Biochemist: A tyrosine stands out on one strand of our target, the DNA mismatch repair protein MutT from Bacillales. How does the minibinder meet it?

The target sequence is MKPRAGIILIQDGKLALIRRNKRGRTYYVVPGGGIEEGETKEEAALREAKEELGVEVQIVKEVATLYKERTHYYFLVEMKGGVFGTGEGEEMVNPSPQKGTYTPIWMDVFRLPRLSDFRPSEILPIVMNES

The starting binder is MSKLEKLFEKVKPYAEKGGKGIILLRGKPLPYPLPSRAIIDWKAGNLTALLRENTVYIIDSKKDESVILIVKFENEEDAKKFIEEVKKADKELQ

Backbone model:
């Protein structure tokens, strides 16, 4: 399975997330996506930030690797430009019933431990440390 | 590359065979909550290995950066075996 790259973007005590609504369920995911052929994991992280959030970011450091059915890489990033919430990635502009909706949001980091469905929960300690 | 990252490449098959939720975290300082009480508390140089609730924690702590490997096993016996493989790999890298 294709590996994935995700980003951890924190500003003013808030974490950038994608709020998903799928089949009436709401859950929150760290922005990211599949690493494409010919693309480094770093390049994928930068591309996904632009596609999903509409922002240009700079990688500060790689902070986590999760080995599940596929490998997930996570990068701490800083915003360099763009306008949050203006992403025009395929899933943002062409939603489908099968995939549901993708809404970029800023969430107060202190709310994260109380969320019933924040994904991936394994990175929460890193988010708390870097906030 | 940290010592733990080098060790993980040697012991990865043992973690994947019996373990779940294999996580490699990097931080400075590493703020991951560690178990306060552990069945195993092994230390060698900058490495610490802890076992609690079938979960193995291997920590490589340095002044500048810490790396932690976390693997949850289905039973204590497999977790103990994994720690023994880490110890063996550590000796081989010496």

Structural biologist: Every structure here is modeled, so each effect on binding is a prediction, not a measurement. That tyrosine is Tyr67, contacted by the binder's Phe8, Lys12 and Ile22. Binder residues 22, 24 and 26 form backbone hydrogen bonds with the target's Tyr67, Thr65 and Val63, pairing strand with strand. Nearby, the binder also touches the target's helical residues Glu122, Pro125, Ile126 and Asn129.

Biochemist: Each trial mutates the parent sequence, the leading binder at that point. What does Arg26→Ile do in the binder's first strand?

Structural biologist: It is predicted to weaken binding. Arg26 forms a salt bridge with the target's Glu62 and rests against Val63. Isoleucine is shorter and uncharged, which may explain why the variant cannot be placed reliably.

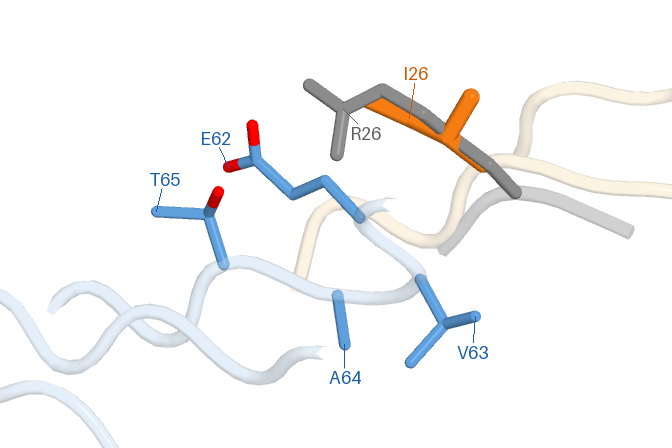
Arg26→Ile near Glu62 and Val63, with the old side chain gray, the new one orange and target residues blue. Each close-up shows one of several predicted models, with close polar atoms joined by dashes; some don't hold up in repeat predictions, and the text doesn't count them.

Biochemist: What about Ile22→Lys with Tyr32→Asn, both in loops?

Structural biologist: That is a large predicted loss, with no dependable binding position. Ile22 lies against the target's Tyr67, and Tyr32 against its Pro125. Polar replacements may suit these ring surfaces poorly, though either mutation could be responsible.

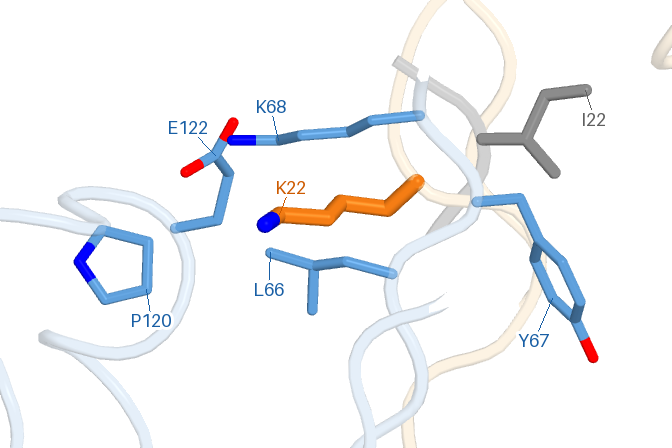
Ile22→Lys, overlaid on the parent's pose, near Leu66, Tyr67 and Glu122.

Biochemist: And Arg26→Leu?

Structural biologist: It is expected to hurt badly, and the docking is uncertain. Like isoleucine, leucine offers the target's Glu62 neither charge nor hydrogen bonds, suggesting that hydrophobic bulk is no substitute for arginine.

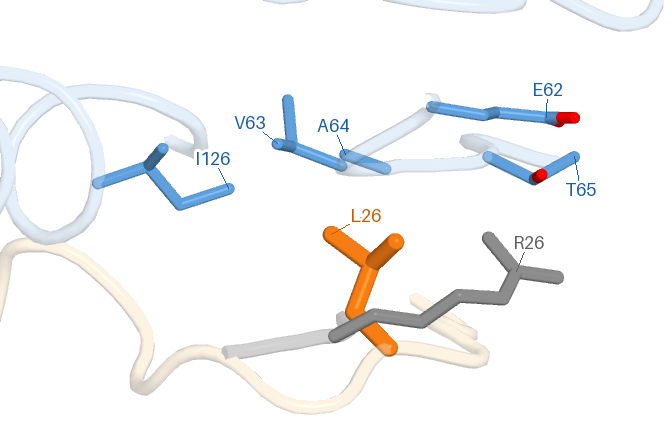
Arg26→Leu, overlaid on the parent's pose, near Glu62, Val63 and Ala64.

Biochemist: How does Ile22→Leu with Arg26→Tyr fare?

Structural biologist: It is a far poorer predicted binder, without a trustworthy pose. Leucine reshapes the contact with the target's Tyr67, while tyrosine removes the charge facing Glu62. Both ends of the strand pairing change, so neither can be singled out.

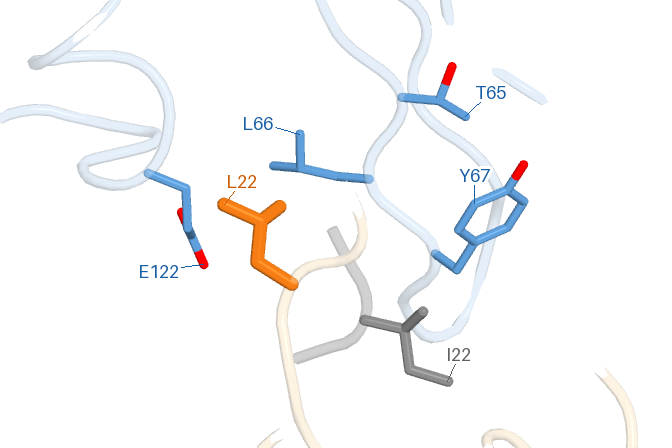
Ile22→Leu, overlaid on the parent's pose, near Thr65, Leu66 and Tyr67.

Biochemist: What happens with Leu24→Tyr and Tyr32→Arg?

Structural biologist: They are predicted to weaken binding sharply, leaving the interface unresolved. Leu24 bonds to the target's Thr65 through its backbone, which tyrosine could also do. A ring might fit poorly there, or charged arginine might be unwelcome beside the target's Pro125.

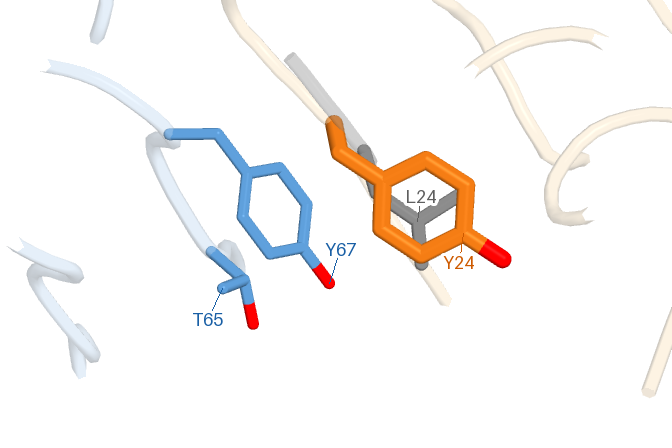
Leu24→Tyr beside Thr65 and Tyr67.

Biochemist: And Arg26→Lys with Pro29→Ile in the following loop?

Structural biologist: A predicted loss, with no reliable placement. Lysine keeps the charge facing the target's Glu62 but lacks arginine's reach and forked hydrogen-bonding head. Pro29 only grazes the target's Asn129, yet replacing it could loosen the loop, so the cause stays open.

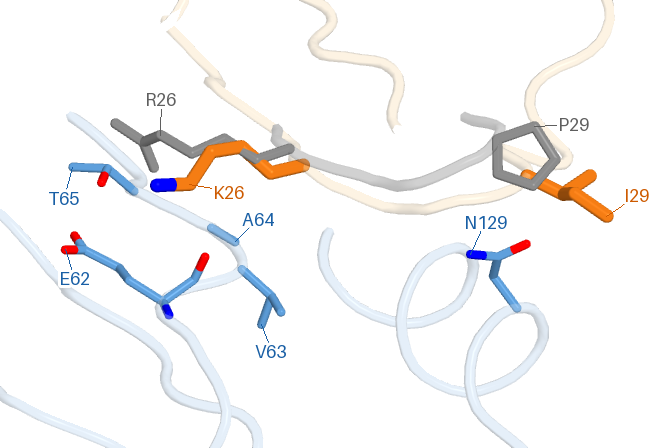
Arg26→Lys and Pro29→Ile near Glu62, Val63 and Asn129.

Biochemist: What does Pro31→Gly do in that loop?

Structural biologist: It is expected to help, and joins the parent sequence. Proline sits against the target's Asn129, whereas glycine hardly reaches it. Reduced contact doesn't explain a gain, but a more flexible backbone may let the loop settle more comfortably.

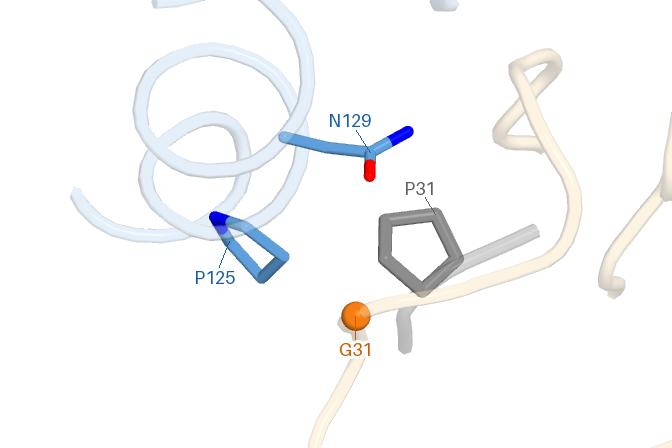
Pro31→Gly near Pro125 and Asn129.

Biochemist: How about Phe8→Val in the first helix, with Leu25→Arg in the strand?

Structural biologist: The pair is predicted to be very harmful, and no convincing complex emerges. Phe8 contacts the target's Tyr67, and Leu25 its Ile126. Valine shrinks one nonpolar contact and arginine brings charge to the other; either could be costly.

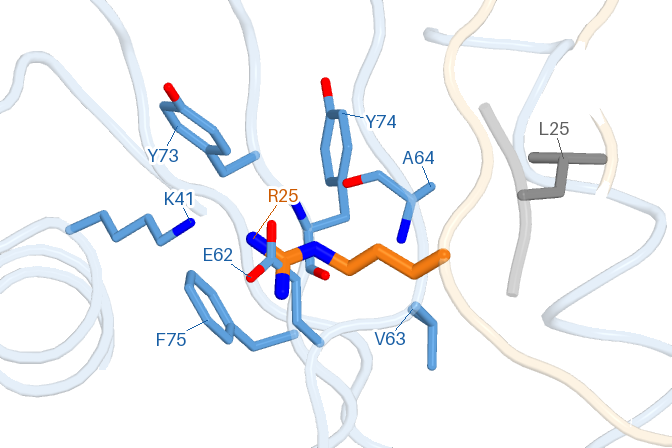
Leu25→Arg, overlaid on the parent's pose, near Glu62, Val63, Ala64 and Phe75.

Biochemist: And Phe8→Pro alone?

Structural biologist: A large predicted loss, again with uncertain docking. Proline removes the aromatic ring next to the target's Tyr67 and cannot donate a backbone hydrogen bond, so it probably disturbs the helix too.

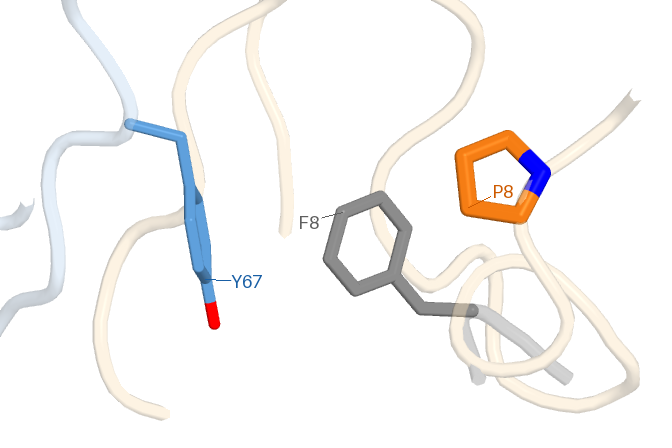
Phe8→Pro, overlaid on the parent's pose, near Tyr67.

Biochemist: What comes of Leu24→Val with Arg26→Phe?

Structural biologist: This is a much poorer predicted binder. Both backbone bonds survive, Val24 gains contact with the target's Tyr67, and Phe26 lies against Glu62 and Ala64. However, the salt bridge and side-chain contact with Val63 disappear. That fits a preference for arginine, although valine may contribute.

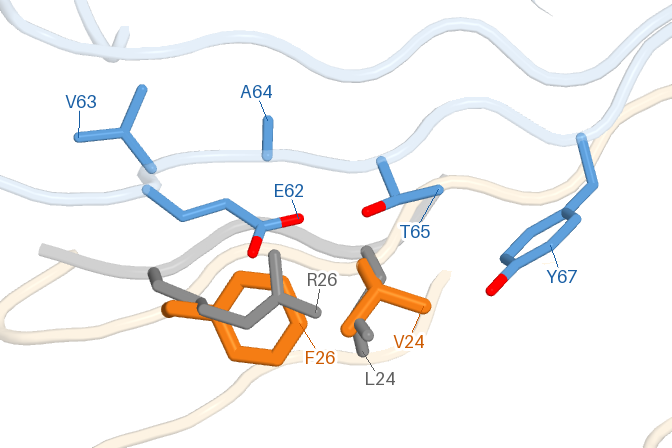
Arg26→Phe and Leu24→Val along Glu62, Val63, Ala64, Thr65 and Tyr67.

Biochemist: And Ile22→Phe with Leu25→Asn?

Structural biologist: They are expected to hurt severely, and the binder's position becomes doubtful. Phenylalanine may be too bulky for isoleucine's place against the target's Tyr67, while polar asparagine seems a poor replacement for leucine against Ile126.

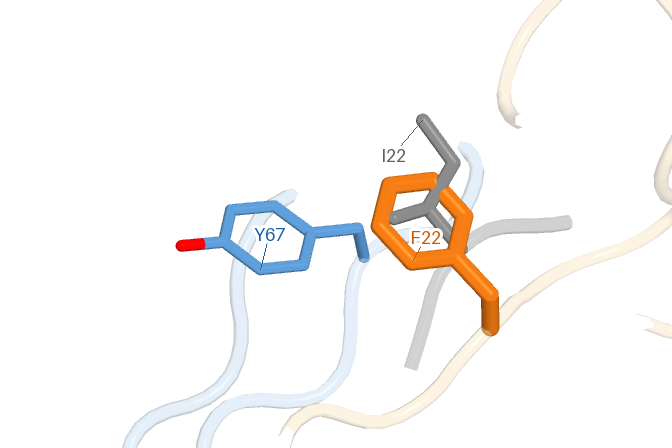
Ile22→Phe beside Tyr67.

Biochemist: What about the loop mutations Gly21→Asn and Tyr32→Leu?

Structural biologist: They give a predicted gain, and both carry forward. Position 21 shifts from brushing the target's Tyr67 to brushing Glu122. Position 32 trades its contact with Pro125 for light touches on Ile126 and Asn129. The binder's Arg26 even loses its salt bridge, so that bond alone cannot account for arginine's value. These contacts don't explain the gain, and neither mutation can claim it alone.

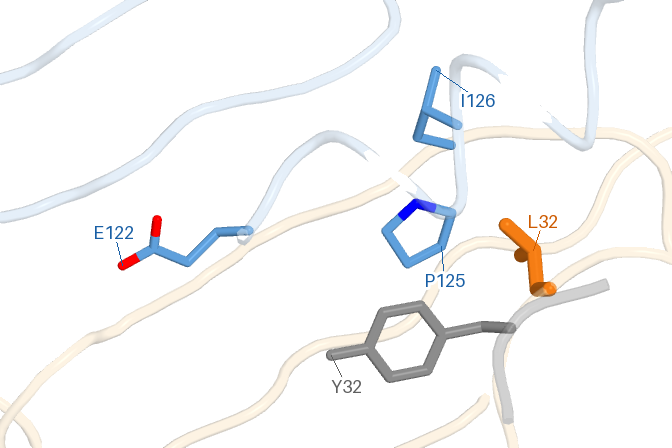
Tyr32→Leu near Glu122, Pro125 and Ile126.

Biochemist: How do Phe8→Leu and Ile22→Thr fare?

Structural biologist: They are predicted to weaken binding greatly. Both still touch the target's Tyr67, and residue 22 keeps its backbone bond. Smaller side chains, one now polar, may simply cover the ring less well.

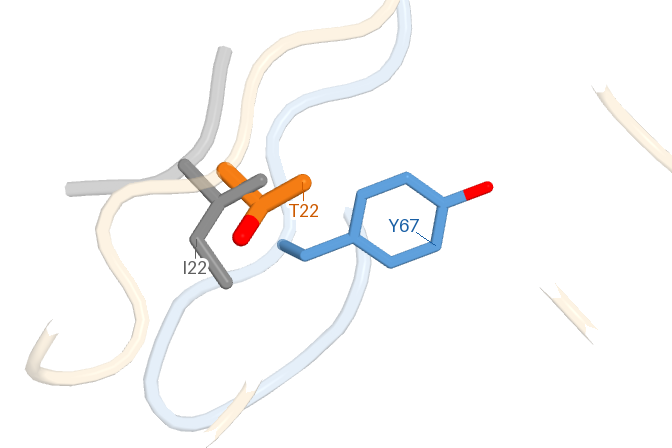
Ile22→Thr beside Tyr67.

Biochemist: And Phe8→Leu with Leu24→Glu?

Structural biologist: A large predicted loss. Leu8 still meets the target's Tyr67, and Glu24 keeps the backbone bond to Thr65 while adding a hydrogen bond to Tyr67. The binder's Lys12 loses contact with that ring. The new bond may not repay moving a carboxylate out of water, or losing phenylalanine may be the problem.

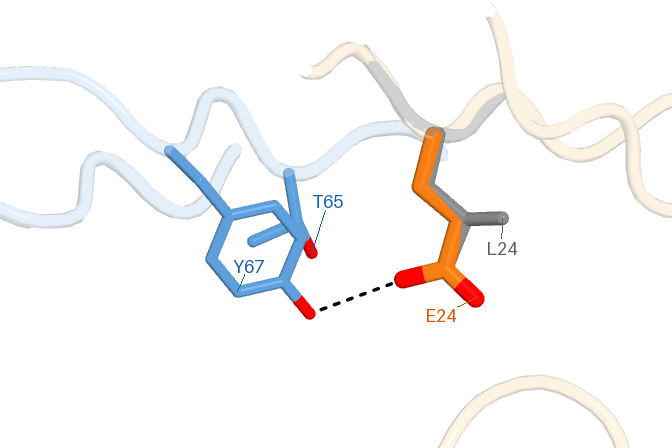
Leu24→Glu beside Thr65 and Tyr67.

Biochemist: What does Phe8→Tyr with Leu24→Met do?

Structural biologist: It is predicted to be harmless but no better, so the parent sequence stays. Tyr8 keeps an aromatic ring against the target's Tyr67, and Met24 retains the backbone bond to Thr65. Preserving each side chain's character seems sufficient. The binder's Lys12 again leaves Tyr67, suggesting that contact is dispensable.

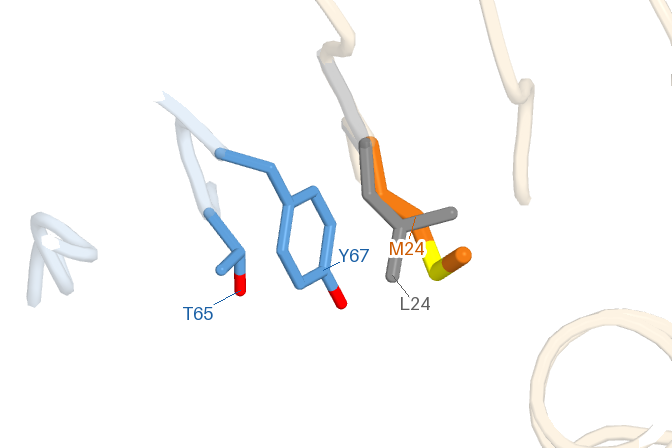
Leu24→Met beside Thr65 and Tyr67.

Biochemist: And Leu25→Val?

Structural biologist: It is expected to hurt considerably. Leucine here spans the target's Ala64 and Ile126, whereas valine reaches only Ile126. The binder's Lys28 also loses a backbone hydrogen bond to Asn129, though Arg26 gains contact with Glu62. Leucine's extra length probably fills the space between the target's strand and helix.

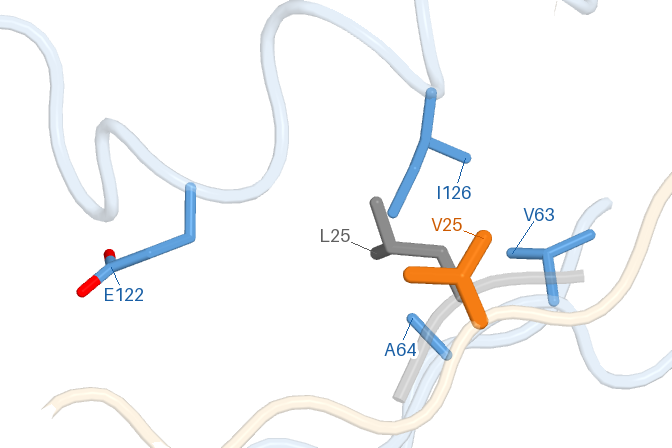
Leu25→Val near Val63, Ala64, Glu122 and Ile126.

Biochemist: What about Glu16→Met in the first helix, with Ile68→Leu in a later strand?

Structural biologist: That is a better predicted binder, and both mutations are kept. Glu16 has no lasting target contact, but Met16 lies against Tyr67 as the binder's Lys12 withdraws. Arg26 regains its salt bridge to the target's Glu62. Flexible, nonpolar methionine plausibly suits the ring, but Leu68 could help indirectly, although neither it nor Ile68 steadily touches the target.

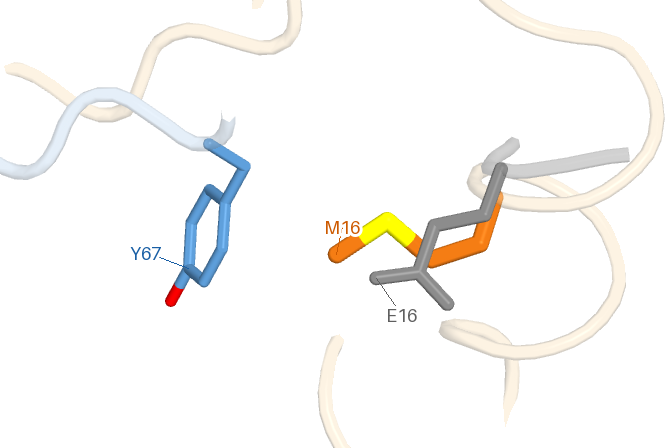
Glu16→Met beside Tyr67.

Biochemist: Which design leads overall?

Structural biologist: That one, carrying Glu16→Met, Gly21→Asn, Pro31→Gly, Tyr32→Leu and Ile68→Leu. It is a far better predicted binder than the start, with a confidently modeled interface.

Its sequence is MSKLEKLFEKVKPYAMKGGKNIILLRGKPLGLPLPSRAIIDWKAGNLTALLRENTVYIIDSKKDESVLLIVKFENEEDAKKFIEEVKKADKELQ

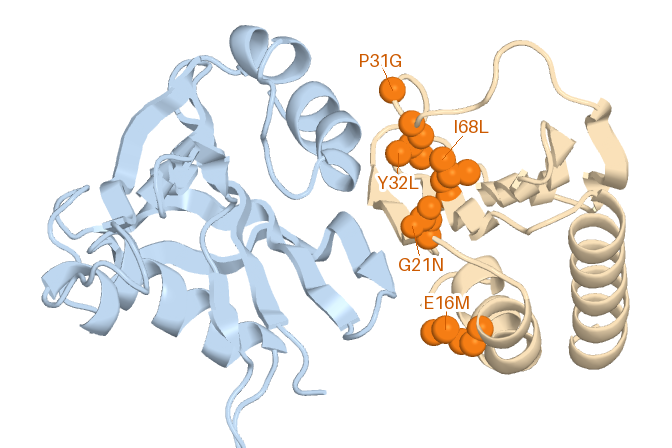
The final complex, with the target pale blue, the binder pale orange and side chains that differ from the start as orange spheres.

Biochemist: So what does this target want from a binder?

Structural biologist: The predictions favor a strand paired through binder positions 22, 24 and 26, with nonpolar cover for the target's Tyr67: an aromatic ring at 8, isoleucine at 22 and probably methionine at 16. They favor leucine at 25 against the target's Ile126, and arginine at 26 facing Glu62 and Val63. Leucine or methionine appears to suit 24, and glycine improves on proline at 31.

Around that core, the binder's Ile23 meets the target's Leu66 and Glu122, Pro33 meets Pro125, Lys28 bonds to Asn129, and Glu65 forms a salt bridge with Lys61, though none of these binder positions is mutated here.

The predictions argue against proline at 8, shortening Leu25 and hydrophobic replacements for Arg26. Polar or charged side chains at 22, 24 and 25 also look unfavorable, though that evidence comes only from paired mutations.